The target is a BrnT family toxin from Thiorhodovibrio frisius.

Target sequence: MALNFEWDETKASSNRAKHGIDFDEAVTVFTDALAITIADPSHSREEARFIDVGLSVRCRLLVVVYTERGDNIRVISCRKATSAERKEYERAT

Starting nanobody, numbered sequentially along its chain: QVQLVESGGGSVQAGGSLRLSCAASGSLSSLNAVGWFRQAPGKEREGVAALGIDTGRRYYANSVKGRFTVSLDNAKNTVYLQMNSLKPEDTALYYCAADVSRKRITINPERFDYWGQGTQVTVSA

Folding the sequences together gives this model.
Amino acid sequence: MALNFEWDETKASSNRAKHGIDFDEAVTVFTDALAITIADPSHSREEARFIDVGLSVRCRLLVVVYTERGDNIRVISCRKATSAERKEYERAT
Amino acid sequence: QVQLVESGGGSVQAGGSLRLSCAASGSLSSLNAVGWFRQAPGKEREGVAALGIDTGRRYYANSVKGRFTVSLDNAKNTVYLQMNSLKPEDTALYYCAADVSRKRITINPERFDYWGQGTQVTVSA
């Protein structure tokens, strides 16, 4: 609930140019209760990397790459999910 | 206090499937999350998957993404791990564990308070 989001504005602009998705939209995936999180838990470090597959507030299924440090989420990139990723998202419901 | 009992382990050939069960004593509603972990000989225990009990949110290790699915059966008070497209690298002792904290869910073993005894999964080439 009390998550703080941050990102590099140059990365955000590059991501918007490449994928057509604002990081402001990307972070709304964190409100999707059905989102799937992919992690490497056996080797978690200060800069552990995660991927969320979930619906944004604009009803698009997104793949958000981020790191986590406590309650701070640093967004690295975001793109639309592929057909295969959508199938996985829908199967787990 | 919660007790967890795993079942469903066994031997299969590569490409096969198994479903593991984690039956909990008492109501699952008292738990924050149930997670699945595994430990192969000579390796550290690693998180495989977790399910947030109140939220239904699912967490997976990258190594099992797309092959394993975690789910809940409230009527049976049981959490499942469906394992498909099994590989020899999946051979391990699999544990279920419960997180009773109110913190953000993760699949780090340090976050889990109660552990089952484990069930062996063996995948032959």

All structures and changes in binding described here are computed predictions, not measurements.

Q: What does N108->V do in the binder's CDR3?

A: Predicted binding is essentially unchanged. Neither asparagine nor valine keeps a lasting contact with the target. The starting design remains the template, the best design so far and the basis for the next variant.

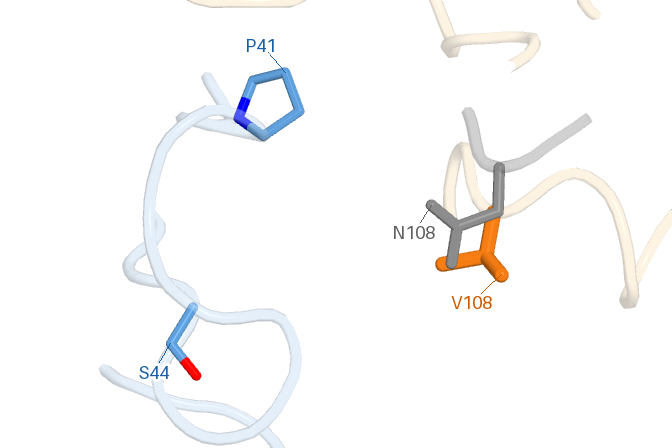
N108->V near target P41 and S44, with the old side chain gray, the new one orange and target residues blue. In every panel, a dashed line is a polar contact in that particular model; the discussion ignores those that don't recur across predictions.

Q: How does R58->D in CDR2 fare?

A: It is expected to reduce affinity and is dropped. The arginine rests against target I36 and A92, hydrogen-bonds to the backbone of L34 and A92, and pairs its own backbone with T37. Aspartate is shorter and cannot donate those side-chain bonds, which may explain why the variant cannot be reliably placed.

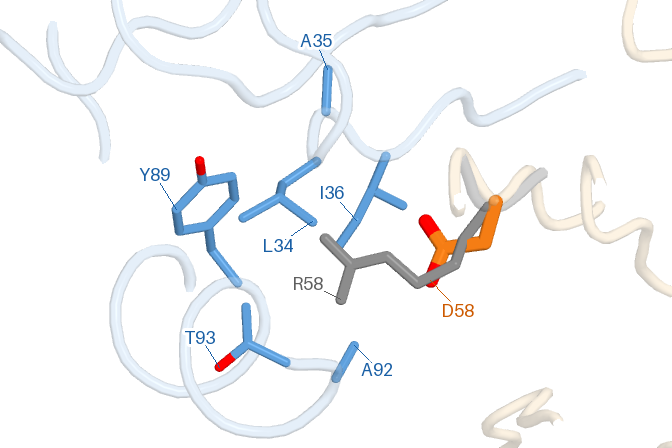
R58->D overlaid on the template's pose, with target L34, I36 and A92.

Q: What about the neighboring edit, Y59->I?

A: Predicted binding is improved, and this variant becomes the template. Both side chains lie against target T37. Binder R57 gains a hydrogen bond to target Y66, while binder R58 loses its packing against target A92. The smaller, branched residue may let this stretch settle more comfortably.

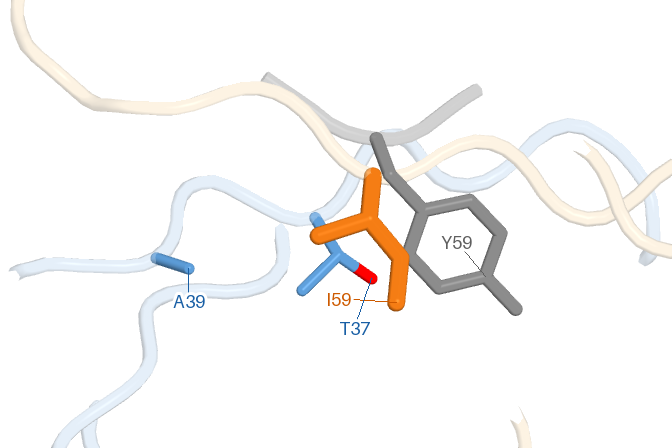
Y59->I beside target T37 and A39.

Q: What happens with T55->P, also in CDR2?

A: The edit is expected to enhance affinity and is kept. Threonine has no stable partner, whereas proline meets target A33, and binder R58 adds a backbone hydrogen bond with target A35. Some contacts disappear, including the bond from binder R57 to target Y66. A rigid, nonpolar ring plausibly suits this hydrophobic target loop.

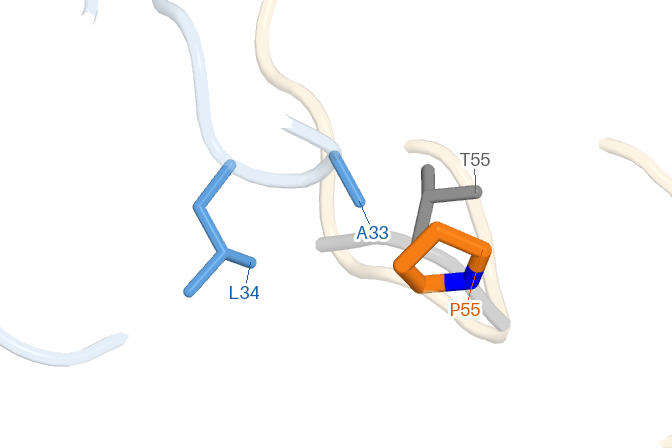
T55->P by target A33 and L34, with the earlier binder overlaid on the new pose.

Q: What does R104->M do in CDR3?

A: Predicted binding is reduced, so arginine stays. It forms salt bridges with target D52 and E68 and a hydrogen bond with Y66. Methionine instead leans on target L3 and F30, and that nonpolar contact apparently cannot make up for the lost charge pairing.

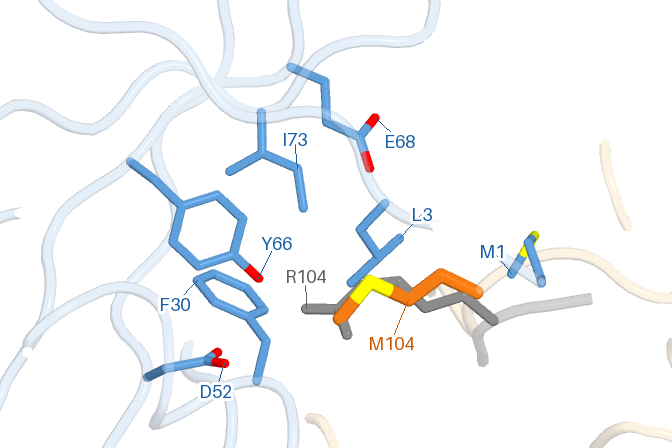
R104->M among target L3, F30, D52, Y66 and E68.

Q: How does R57->K in CDR2 compare with the template?

A: Predicted binding is greatly improved, and lysine is carried forward. Arginine touches target A35, hydrogen-bonds to T37 and forms a salt bridge with D52. Lysine keeps the T37 bond and bonds to the A35 backbone, giving up the salt bridge. Binder P55 now reaches target L34, although binder R58 loses its bonds to target L34 and A35. The slimmer side chain may fit better, but these exchanges do not readily explain so large a gain.

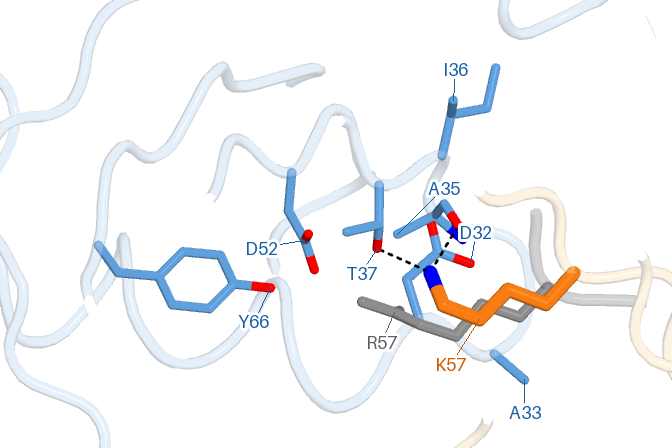
R57->K with target A35, T37 and D52.

Q: What follows from R58->F?

A: This edit is expected to reduce affinity sharply and is discarded. In the template, arginine now lies against target I36 and T93 and hydrogen-bonds to the backbone of Y89 and R91. Phenylalanine offers bulk without side-chain donors, a likely reason that no dependable binding arrangement emerges.

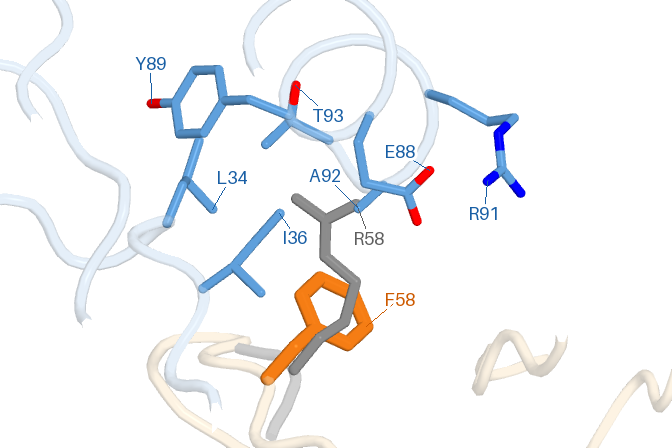
R58->F with target I36, Y89, R91 and T93.

Q: What is the effect of T106->G in CDR3?

A: Predicted binding stays about the same, and the template is retained. Neither residue consistently touches the target. Binder I107 loses contact with target A39, at little apparent cost.

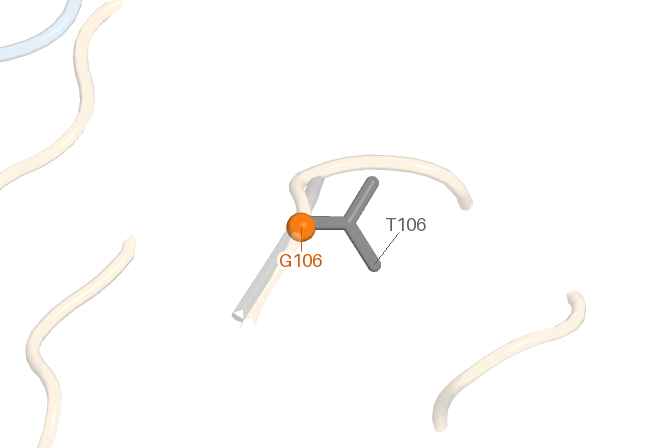
T106->G, with no target residue near enough to show.

Q: What happens when K57->A, R58->Y and I107->F are combined?

A: Predicted binding is greatly reduced, and none is kept. In the template, binder K57 and R58 supply hydrogen bonds, while I107 in CDR3 sits against target A39 and P41. The variant's placement is uncertain. Losing both basic side chains could be responsible, but the individual effects cannot be separated.

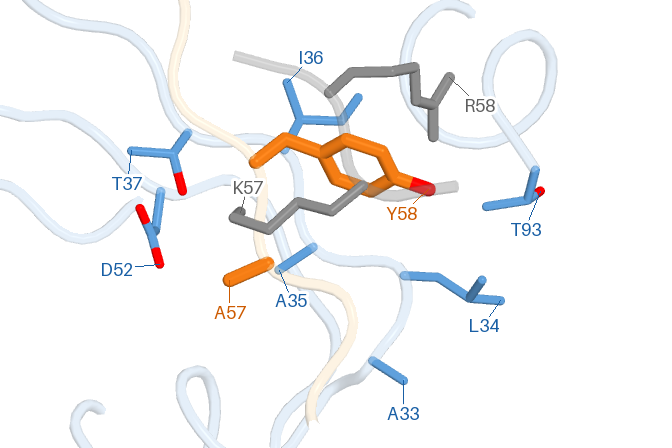
R58->Y and K57->A near target A35, I36, T37 and T93.

Q: And P55->I, R58->K and I107->E together?

A: They are expected to reduce affinity severely, so the template stands. The edits replace the proline against target A33 and L34, shorten the donor at binder position 58, and put a charge where isoleucine makes nonpolar contacts. No trustworthy complex is modelled, and the blame cannot be pinned on any one edit.

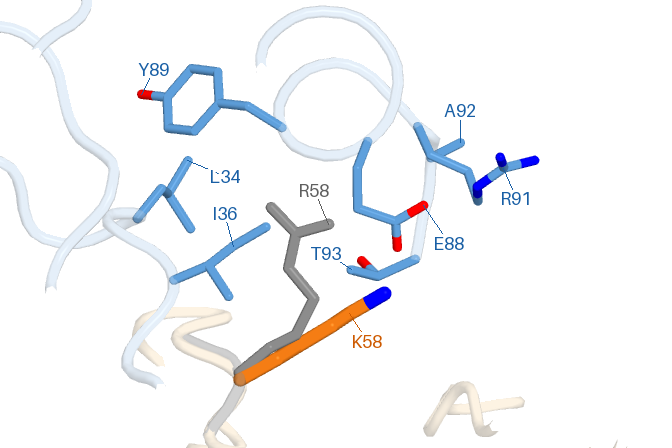
R58->K overlaid on the template's pose, with target I36, Y89 and R91.

Q: How does CDR2 respond to P55->S, G56->V and R58->H?

A: Predicted binding is strongly reduced, and the variant is set aside. Binder G56 only grazes target L34 and T93, but its neighbor P55 and the nearby R58 make firmer contacts. Altered loop shape or lost arginine bonds could matter, though the modelled complex is too uncertain to tell.

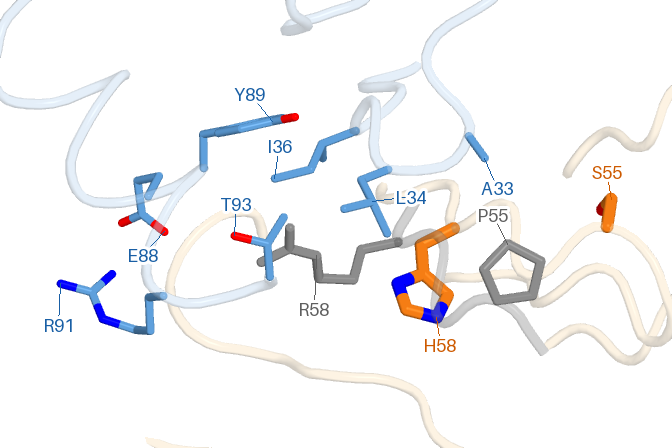
R58->H and P55->S with target A33, L34, I36 and Y89.

Q: What does R58->Q do on its own?

A: It reduces predicted binding, so arginine remains. Glutamine preserves the backbone pairing with target T37 but loses the packing against I36 and T93 and the bonds to Y89 and R91. Polarity alone seems insufficient without arginine's reach and multiple donors.

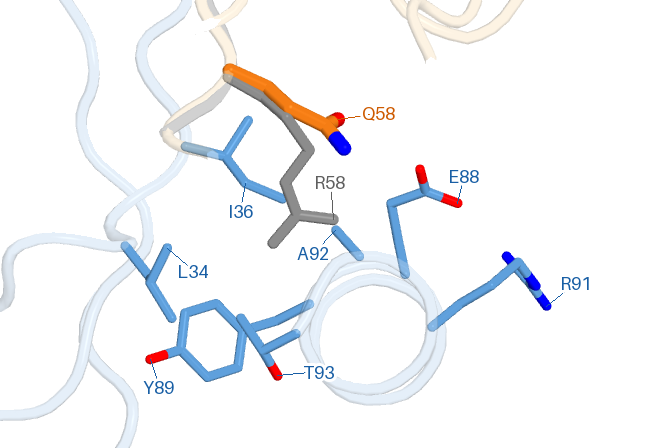
R58->Q beside target I36, Y89, R91 and T93.

Q: What comes of combining I59->V, T106->G and R111->K?

A: Predicted binding is improved, and all three edits enter the template. Valine touches target T37 just as isoleucine does, and the two CDR3 positions have no persistent target contact before or after. T106->G alone makes little difference in the earlier variant. The contacts do not reveal the source of this gain.

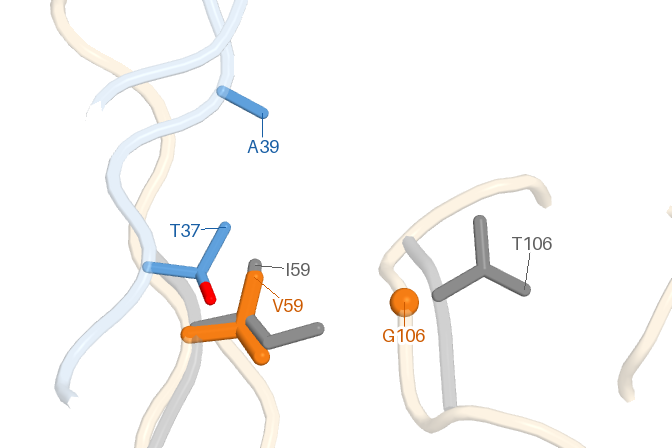
I59->V and T106->G, with target T37 and A39.

Q: How does K57->L fare?

A: Leucine is expected to reduce affinity greatly and is not adopted. Its side chain cannot reproduce lysine's hydrogen bonds to target T37 and the A35 backbone. The variant has no convincing placement, suggesting that this site needs a polar tip.

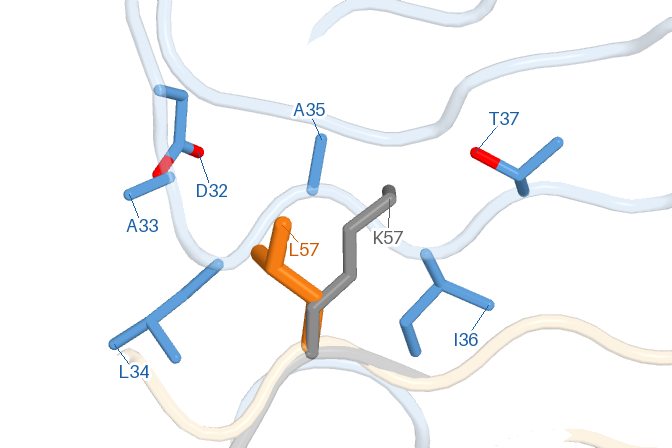
K57->L overlaid on the template's pose, near target A35 and T37.

Q: What about P55->W?

A: Predicted binding is much reduced, and proline stays. Proline nestles against target A33 and L34, whereas tryptophan merely brushes L34. Binder L51 also loses contact with target T93. The large ring probably fits this spot poorly, and the loop may miss proline's stiffness.

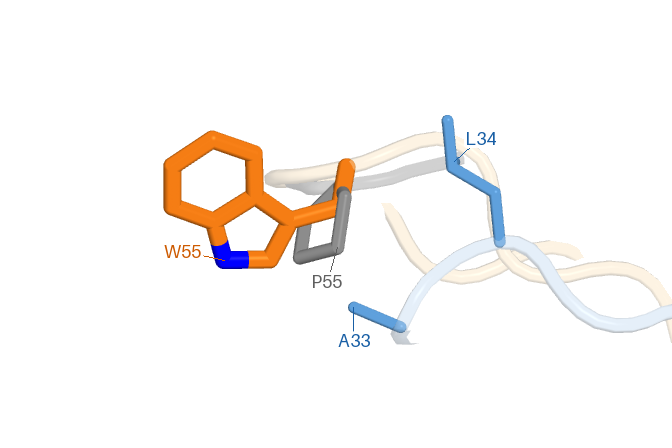
P55->W next to target A33 and L34.

Q: What happens when V59->Y restores the starting residue?

A: The edit is expected to reduce affinity by a wide margin, so valine is retained. Both residues contact target T37, but binder Y60 loses its packing against target I38. As with Y59->I, the comparison suggests that a compact side chain here helps its neighbors sit well.

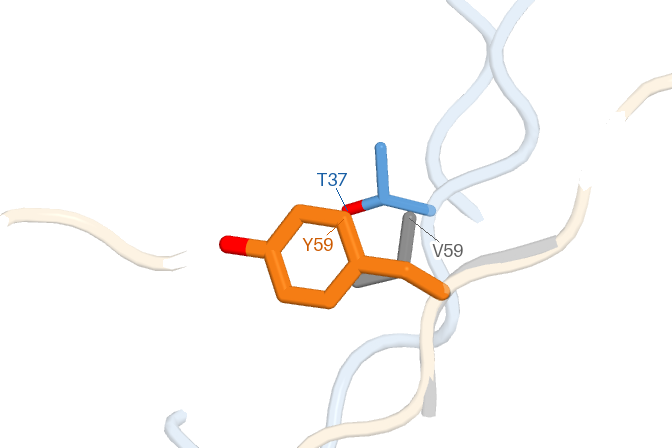
V59->Y beside target T37.

The best design overall carries T55->P, R57->K, Y59->V, T106->G and R111->K. Its predicted binding is greatly improved over the start, and its interface is modelled with confidence.

Final sequence: QVQLVESGGGSVQAGGSLRLSCAASGSLSSLNAVGWFRQAPGKEREGVAALGIDPGKRVYANSVKGRFTVSLDNAKNTVYLQMNSLKPEDTALYYCAADVSRKRIGINPEKFDYWGQGTQVTVSA

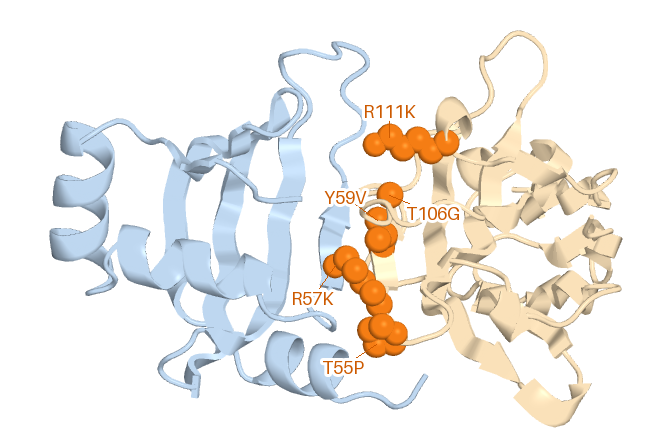
The final complex, with the target pale blue, the binder pale orange and side chains that differ from the start as orange spheres.

The predictions favor a binder that runs along the target's I36 to A39 strand. Binder R58, Y60 and N62 pair backbone to backbone with target T37 and A39, while framework residues Y60, N62 and K65 cover target I38. Binder L51, T69, S71 and L72 meet the target's tail at R91 and T93. Of these positions, only 58 is tested by edits, and it favors arginine, which in the final model reaches the backbone of target E88, Y89 and R91.

Around that core, the predictions favor binder proline at 55 against target A33 and L34, lysine at 57 to bond with target A35 and T37, and a compact branched residue at 59. Arginine at binder position 104 complements target E68. The edits to avoid are replacing binder R58, placing bulky aromatics at 55 or 59, and trading the charged side chains at 57 or 104 for hydrophobic ones.